# Reading mutations in a minibinder for pantoate–beta-alanine ligase

The starting design is an 89-residue minibinder that lays three strands and a loop against pantoate–beta-alanine ligase from an unclassified Bradyrhizobium. All structures and binding effects here are computed, not measured.

Target: MSSRNRYLIQEERRRAGAIRGGLFAARAEFQAGERDGKELLVIAEQYLETVDRLQYLELFDADTLEPVESPLHRPATLCAAAYIGSTHLIDNVLLDRICPVAAPSCL

Starting design: QSFFARLLARAIEEEALRQGVRVRARAKQLEPPDENGESLWLVRVETIDPNVPPFVSTYALDAKVGSDDDARRTARDVVRRFLAALAAQ

Folding the sequences together gives this model.
Amino acid sequence: MSSRNRYLIQEERRRAGAIRGGLFAARAEFQAGERDGKELLVIAEQYLETVDRLQYLELFDADTLEPVESPLHRPATLCAAAYIGSTHLIDNVLLDRICPVAAPSCL
Amino acid sequence: QSFFARLLARAIEEEALRQGVRVRARAKQLEPPDENGESLWLVRVETIDPNVPPFVSTYALDAKVGSDDDARRTARDVVRRFLAALAAQ
Repeated sequence: MSSRNRYLIQEERRRAGAIRGGLFAARAEFQAGERDGKELLVIAEQYLETVDRLQYLELFDADTLEPVESPLHRPATLCAAAYIGSTHLIDNVLLDRICPVAAPSCL
Repeated sequence: QSFFARLLARAIEEEALRQGVRVRARAKQLEPPDENGESLWLVRVETIDPNVPPFVSTYALDAKVGSDDDARRTARDVVRRFLAALAAQ
């Protein structure tokens, strides 16, 4: 792999961190008490400004996988999908009040 | 969509059982398939095995799920990730 190709892969990896960064920022605000789903989406989206195209950013009930209503009263999963270059990146994070860092259900 | 979601969920449950862990799975197709037949999927997997600690994970992923073979292929990947996470807890 040429050094130019390695740099491009590394830059894409750095930008891919924005997806997890946004999801974790929304989770931090949820744990601090934010329950407005629209506000949580705005928080995550701010971190995703560096992706080439934001494909999907939505909240679902963590158990039923159905769309959630605001304010959030039940555990939810926040899902993001985006493109960086030709790479399609997908990730999700659990939003649950009773989810300590060590709990397996938080994965 | 409902048919393929149930096909994928069943494939996941069957694959996990083959690996020795009883699970319940649920799947949802988040978008219609693209020109290559791939869709964005959300999958929830939960242990229901009394001999295994309670554990649940949700995965967002790209997958083509248009046949039994497609579903089994996706299920193997999902179960591999799930069991690795279960073992790491």

Binder Leu30, Leu40 and Leu42 cover a largely hydrophobic target patch that includes Tyr56, Phe60 and Ile90. Binder Arg26, Lys28 and Arg44 meet the target loop from Ala62 to Glu66, while the backbones of binder Thr58 and Ala60 hydrogen-bond to target Asn92.

Each round mutates the binder and compares it with the parent sequence, the best design so far.

## Round 1

Q: What does p.Ser57Arg do?

A: The prediction hardly moves, so the parent sequence stays. Ser57, on the third strand, has no lasting partner, whereas arginine reaches target Ser105 and Leu107. Contacts with target Leu65, Cys79 and His88 drop away elsewhere, perhaps offsetting the gain.

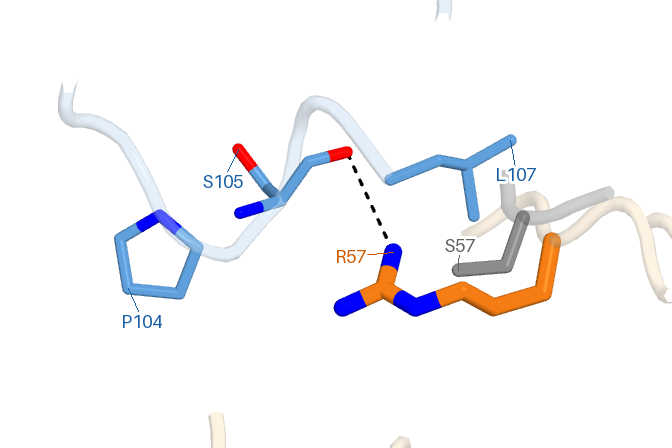
Binder p.Ser57Arg beside target Ser105 and Leu107, with the old side chain gray, the new one orange and target residues blue. Here and below, any dashes link polar atoms that lie close in one sampled model; the text follows the consensus of the predictions, so the two can differ.

## Round 2

Q: How do p.Val56Trp and p.Ala60Arg fare together?

A: They come out far behind in the prediction and are dropped. In the parent, Val56 grazes target Ser105 and Ala60 sits against target Asn92. The variant cannot be placed reliably; either larger side chain might crowd the third strand.

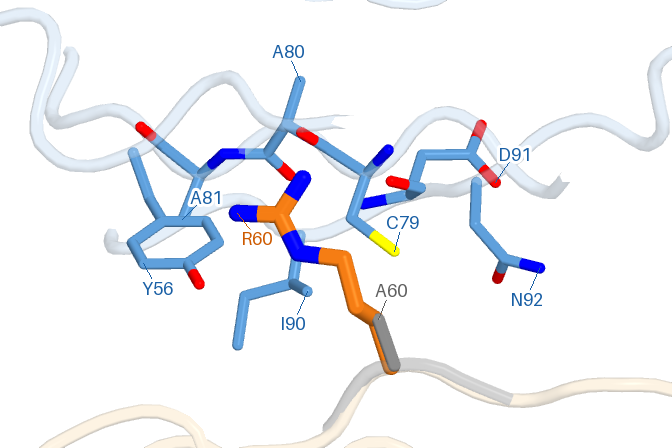
p.Ala60Arg, overlaid on the parent's pose, near target Ile90, Asp91 and Asn92.

## Round 3

Q: What follows from p.Arg26Val with p.Phe55Tyr?

A: The design ranks level, and neither is kept. On the first strand, Val26 touches target Leu65 but gives up arginine's hydrogen bond to the Asp63 backbone, suggesting that bond is dispensable. Binder residue 55 makes no consistent contact either way.

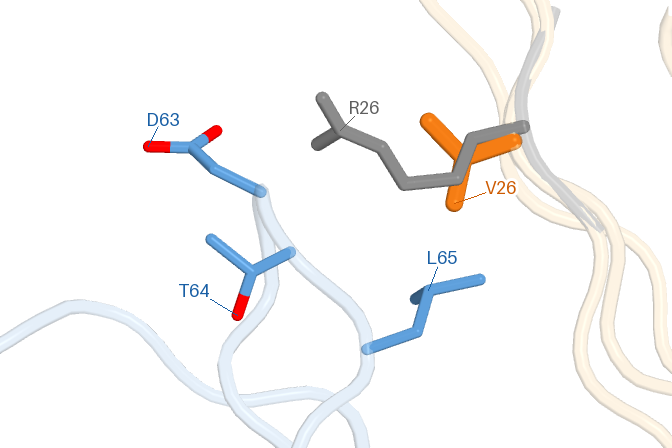
p.Arg26Val beside target Asp63, Thr64 and Leu65.

## Round 4

Q: What is the effect of p.Lys28Glu with p.Glu31Gln?

A: The predicted effect is negative, so both are discarded. Glu28, on the first strand, loses lysine's salt bridge to target Glu66 and its contact with Phe60. Gln31, in the loop, preserves the contacts with target Gln55 and Tyr56. Placing an acid near Glu66 is the likelier cause, though neither mutation is tested alone.

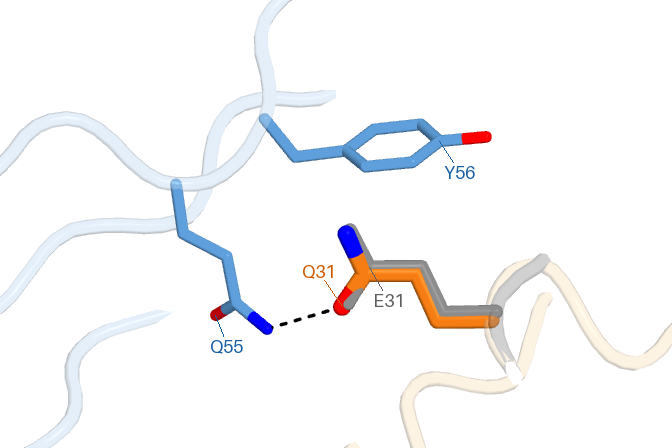
p.Glu31Gln beside target Gln55 and Tyr56.

## Round 5

Q: How does p.Asp62Glu compare?

A: The calculation shows no real preference, and Asp62 stays. The longer acid on the third strand still hydrogen-bonds to target His88 but no longer touches Ile90.

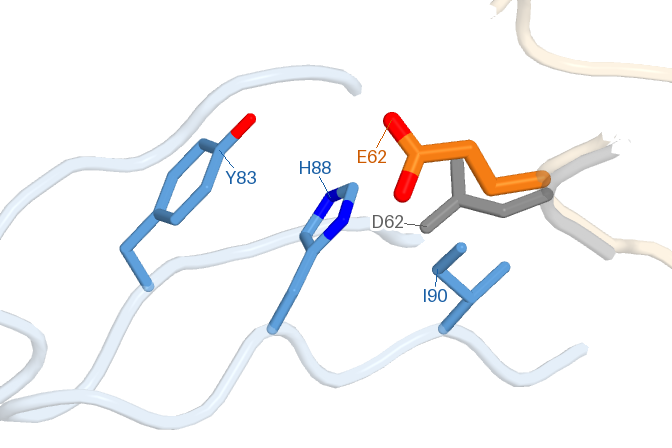
p.Asp62Glu near target Tyr83, His88 and Ile90.

## Round 6

Q: What happens with p.Lys28Arg and p.Asp62Trp?

A: Predicted binding is stronger, and this becomes the parent sequence. Arg28 retains the salt bridge to target Glu66 and contacts with Phe60 and Leu65. Trp62 lies against target His88 and Ile90 without aspartate's hydrogen bond. A less polar residue may suit Ile90, but the credit cannot be divided.

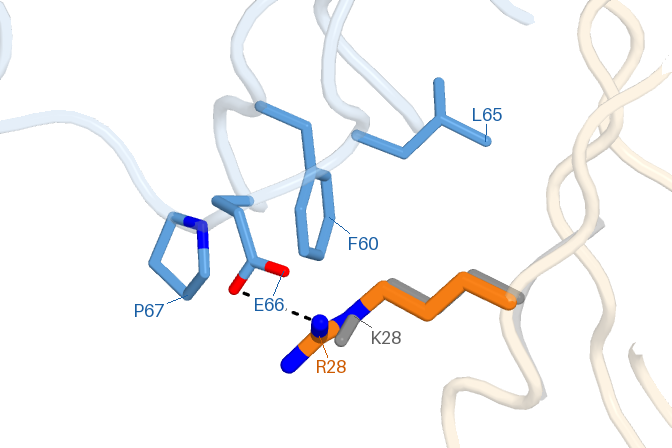
p.Lys28Arg beside target Phe60, Leu65, Glu66 and Pro67.

## Round 7

Q: Where do p.Arg28His and p.Ala60Arg leave the design?

A: It ranks much worse, and the parent stands. No dependable binding pose emerges. Histidine, shorter and mostly neutral, is a poor substitute in a salt bridge to target Glu66. Arg60 also features in round 2, which suggests limited room near target Asn92 without isolating the cause.

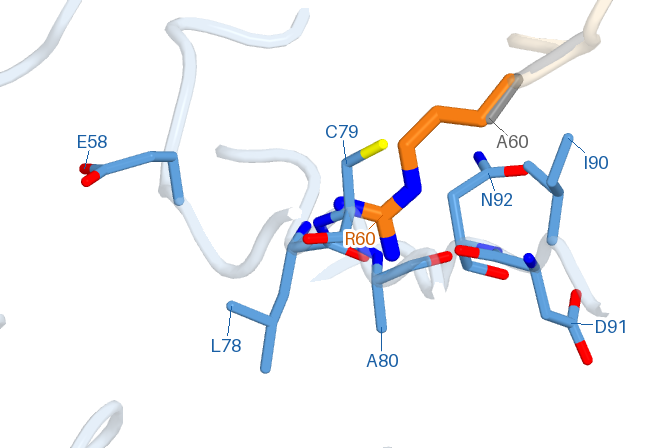
p.Ala60Arg, overlaid on the parent's pose, near target Cys79, Ile90 and Asn92.

## Round 8

Q: How does the calculation treat p.Glu31Lys with p.Leu40Met?

A: The pair is disfavored and not retained. Lys31 still touches target Tyr56 but loses the hydrogen bond to Gln55. Met40, on the second strand, keeps target Tyr56 and Ala81 but misses Ile90. Either loss could matter.

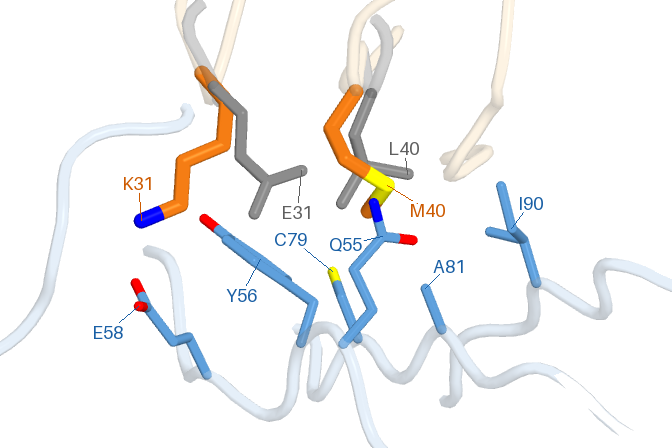
p.Glu31Lys and p.Leu40Met near target Gln55, Tyr56, Ala81 and Ile90.

## Round 9

Q: What comes of p.Leu40Tyr with p.Thr58Ala?

A: Predicted binding is much weaker, so neither is adopted. The variant's placement is uncertain. Tyrosine may be too bulky for leucine's niche among target Tyr56, Ala81 and Ile90, while alanine removes the side chain that touches target Thr77.

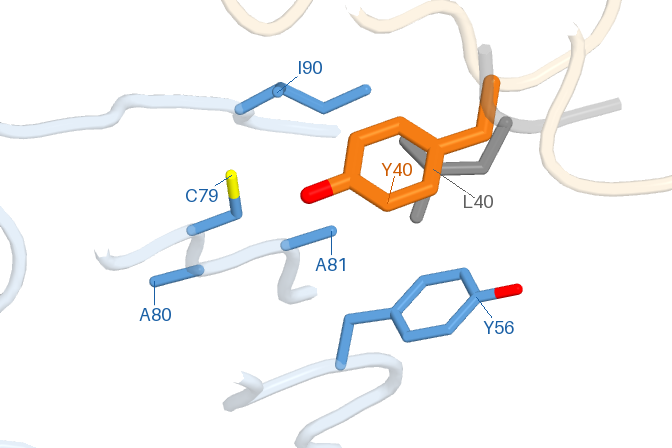
p.Leu40Tyr among target Tyr56, Ala81 and Ile90.

## Round 10

Q: What does p.Glu31Gly do alone?

A: It comes out behind in the prediction, and Glu31 remains. Glycine abandons target Gln55 and Tyr56, and binder Arg28 loses touch with Phe60. The loop apparently benefits from a side chain here, and glycine may also loosen it.

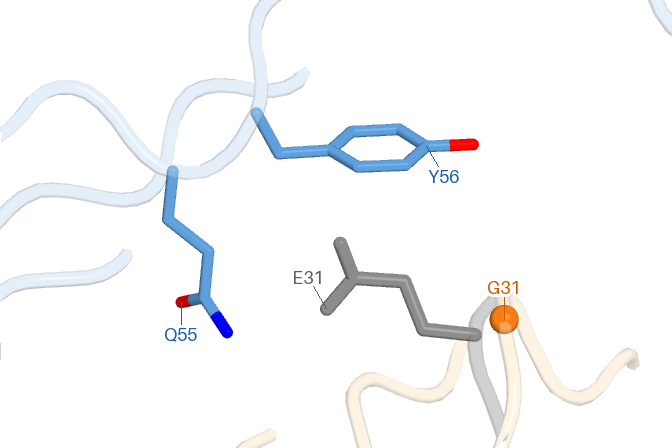
p.Glu31Gly beside target Gln55 and Tyr56.

## Round 11

Q: How does p.Trp62Ile fare?

A: The calculation favors it, making it the new parent sequence. Isoleucine keeps target His88 and Ile90 and adds Leu89. Binder Ala60 now reaches Ile90, and Leu40 reaches Gln55. A compact, beta-branched residue suits strands and plausibly lets the surfaces settle closer.

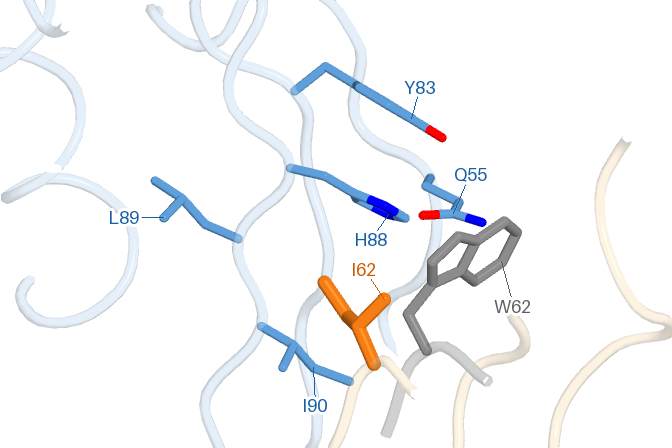
p.Trp62Ile beside target His88, Leu89 and Ile90.

## Round 12

Q: What is the effect of p.Ala11Tyr?

A: The predicted effect is negligible, so the parent is unchanged. Position 11 lies in the binder's first helix, where neither residue holds a contact with the target.

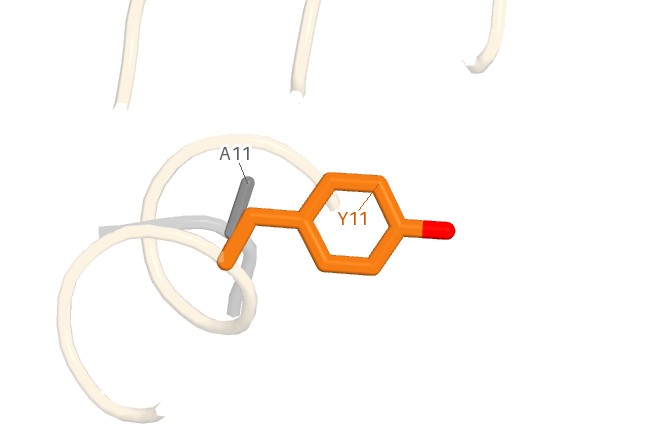
p.Ala11Tyr, with no target residue close enough to draw.

## Round 13

Q: How does p.Arg44Lys compare?

A: The two rank alike, and Arg44 stays. On the second strand, lysine preserves the salt bridge to target Asp63, while its backbone partner shifts from Ala62 to Asp63. Either positive residue seems to serve, even with binder Glu46 now near that acid.

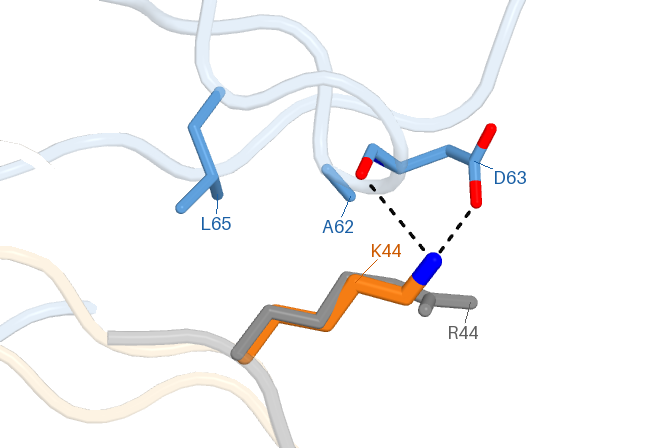
p.Arg44Lys beside target Ala62, Asp63 and Leu65.

## Round 14

Q: What follows from p.Arg28Lys with p.Glu31Asp?

A: Predicted binding is essentially unchanged, and neither is carried forward. Lys28 keeps the salt bridge to target Glu66 but loses Phe60 and a hydrogen bond to the Leu65 backbone. Asp31 bonds to target Gln55 but leaves Tyr56. The lost contacts appear to cost little here.

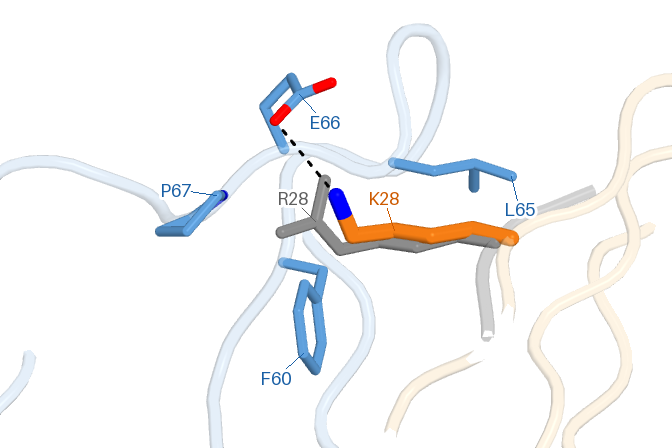
p.Arg28Lys near target Phe60, Leu65 and Glu66.

## Round 15

Q: What happens with p.Thr58Ile and p.Ile62Asp?

A: The prediction is roughly a tie, leaving the parent in place. Ile58 adds contacts with target Ala62 and Thr77 and retains the backbone bond to Asn92. Asp62 gives up target Leu89. A gain may be canceling a loss.

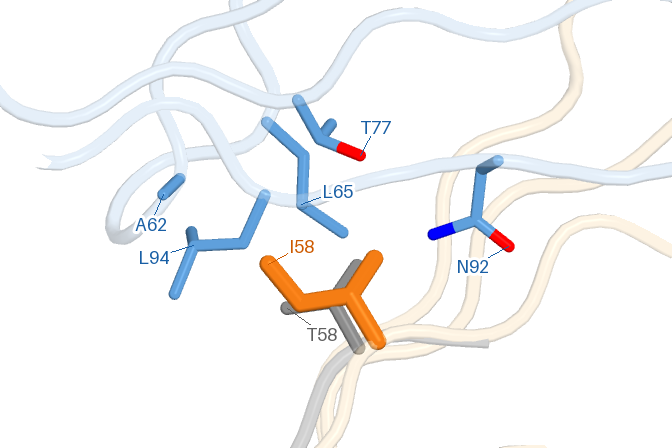
p.Thr58Ile near target Ala62, Thr77 and Asn92.

## Round 16

Q: Where do p.Ala11Tyr and p.Glu31Leu leave the design?

A: It ranks better, and both are kept. Leu31 trades the hydrogen bond to target Gln55 for nonpolar contact with Gln55 and Tyr56, and binder Ala60 gains Asp91. Tyr11 remains off the interface and is neutral alone in round 12, so leucine is the probable source. It may cover the tyrosine ring without the cost of burying a charge.

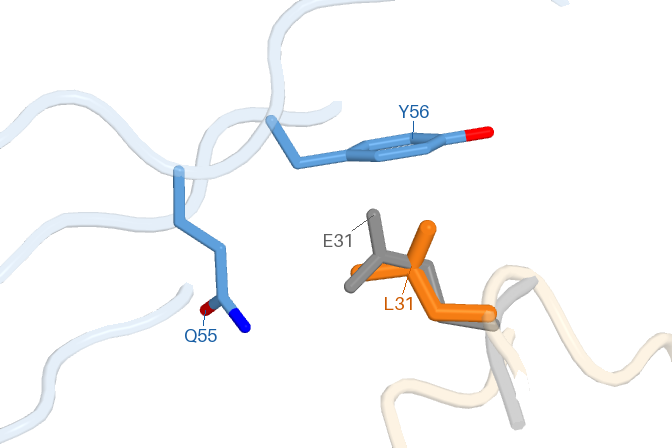
p.Glu31Leu beside target Gln55 and Tyr56.

## What the predictions favor

The best design, from round 16, carries p.Ala11Tyr, p.Lys28Arg, p.Glu31Leu and p.Asp62Ile. It ranks far better than the start, with a confidently predicted interface.

Final design: QSFFARLLARYIEEEALRQGVRVRARARQLLPPDENGESLWLVRVETIDPNVPPFVSTYALIAKVGSDDDARRTARDVVRRFLAALAAQ

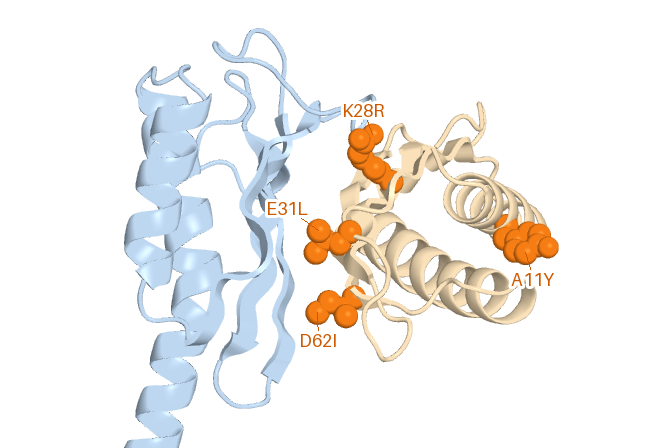
The final complex, with the target pale blue, the binder pale orange and side chains that differ from the start as orange spheres.

The predictions favor aliphatic side chains over the target's strands: binder Leu31 against Gln55 and Tyr56, Leu40 among Tyr56, Ala81 and Ile90, and Ile62 along His88 to Ile90. Binder Leu30 and Leu42 cover target Phe60, though neither is varied. At the target's acidic loop, arginine or lysine suits binder position 28, facing Glu66, and position 44, facing Asp63. Near target Asn92, the favored designs keep a small Ala60 and the backbone bond from position 58.

The calculation disfavors glycine at binder position 31. Glutamate or histidine at 28, lysine at 31, methionine or tyrosine at 40, and arginine at 60 also look best avoided, though each is seen only alongside another mutation.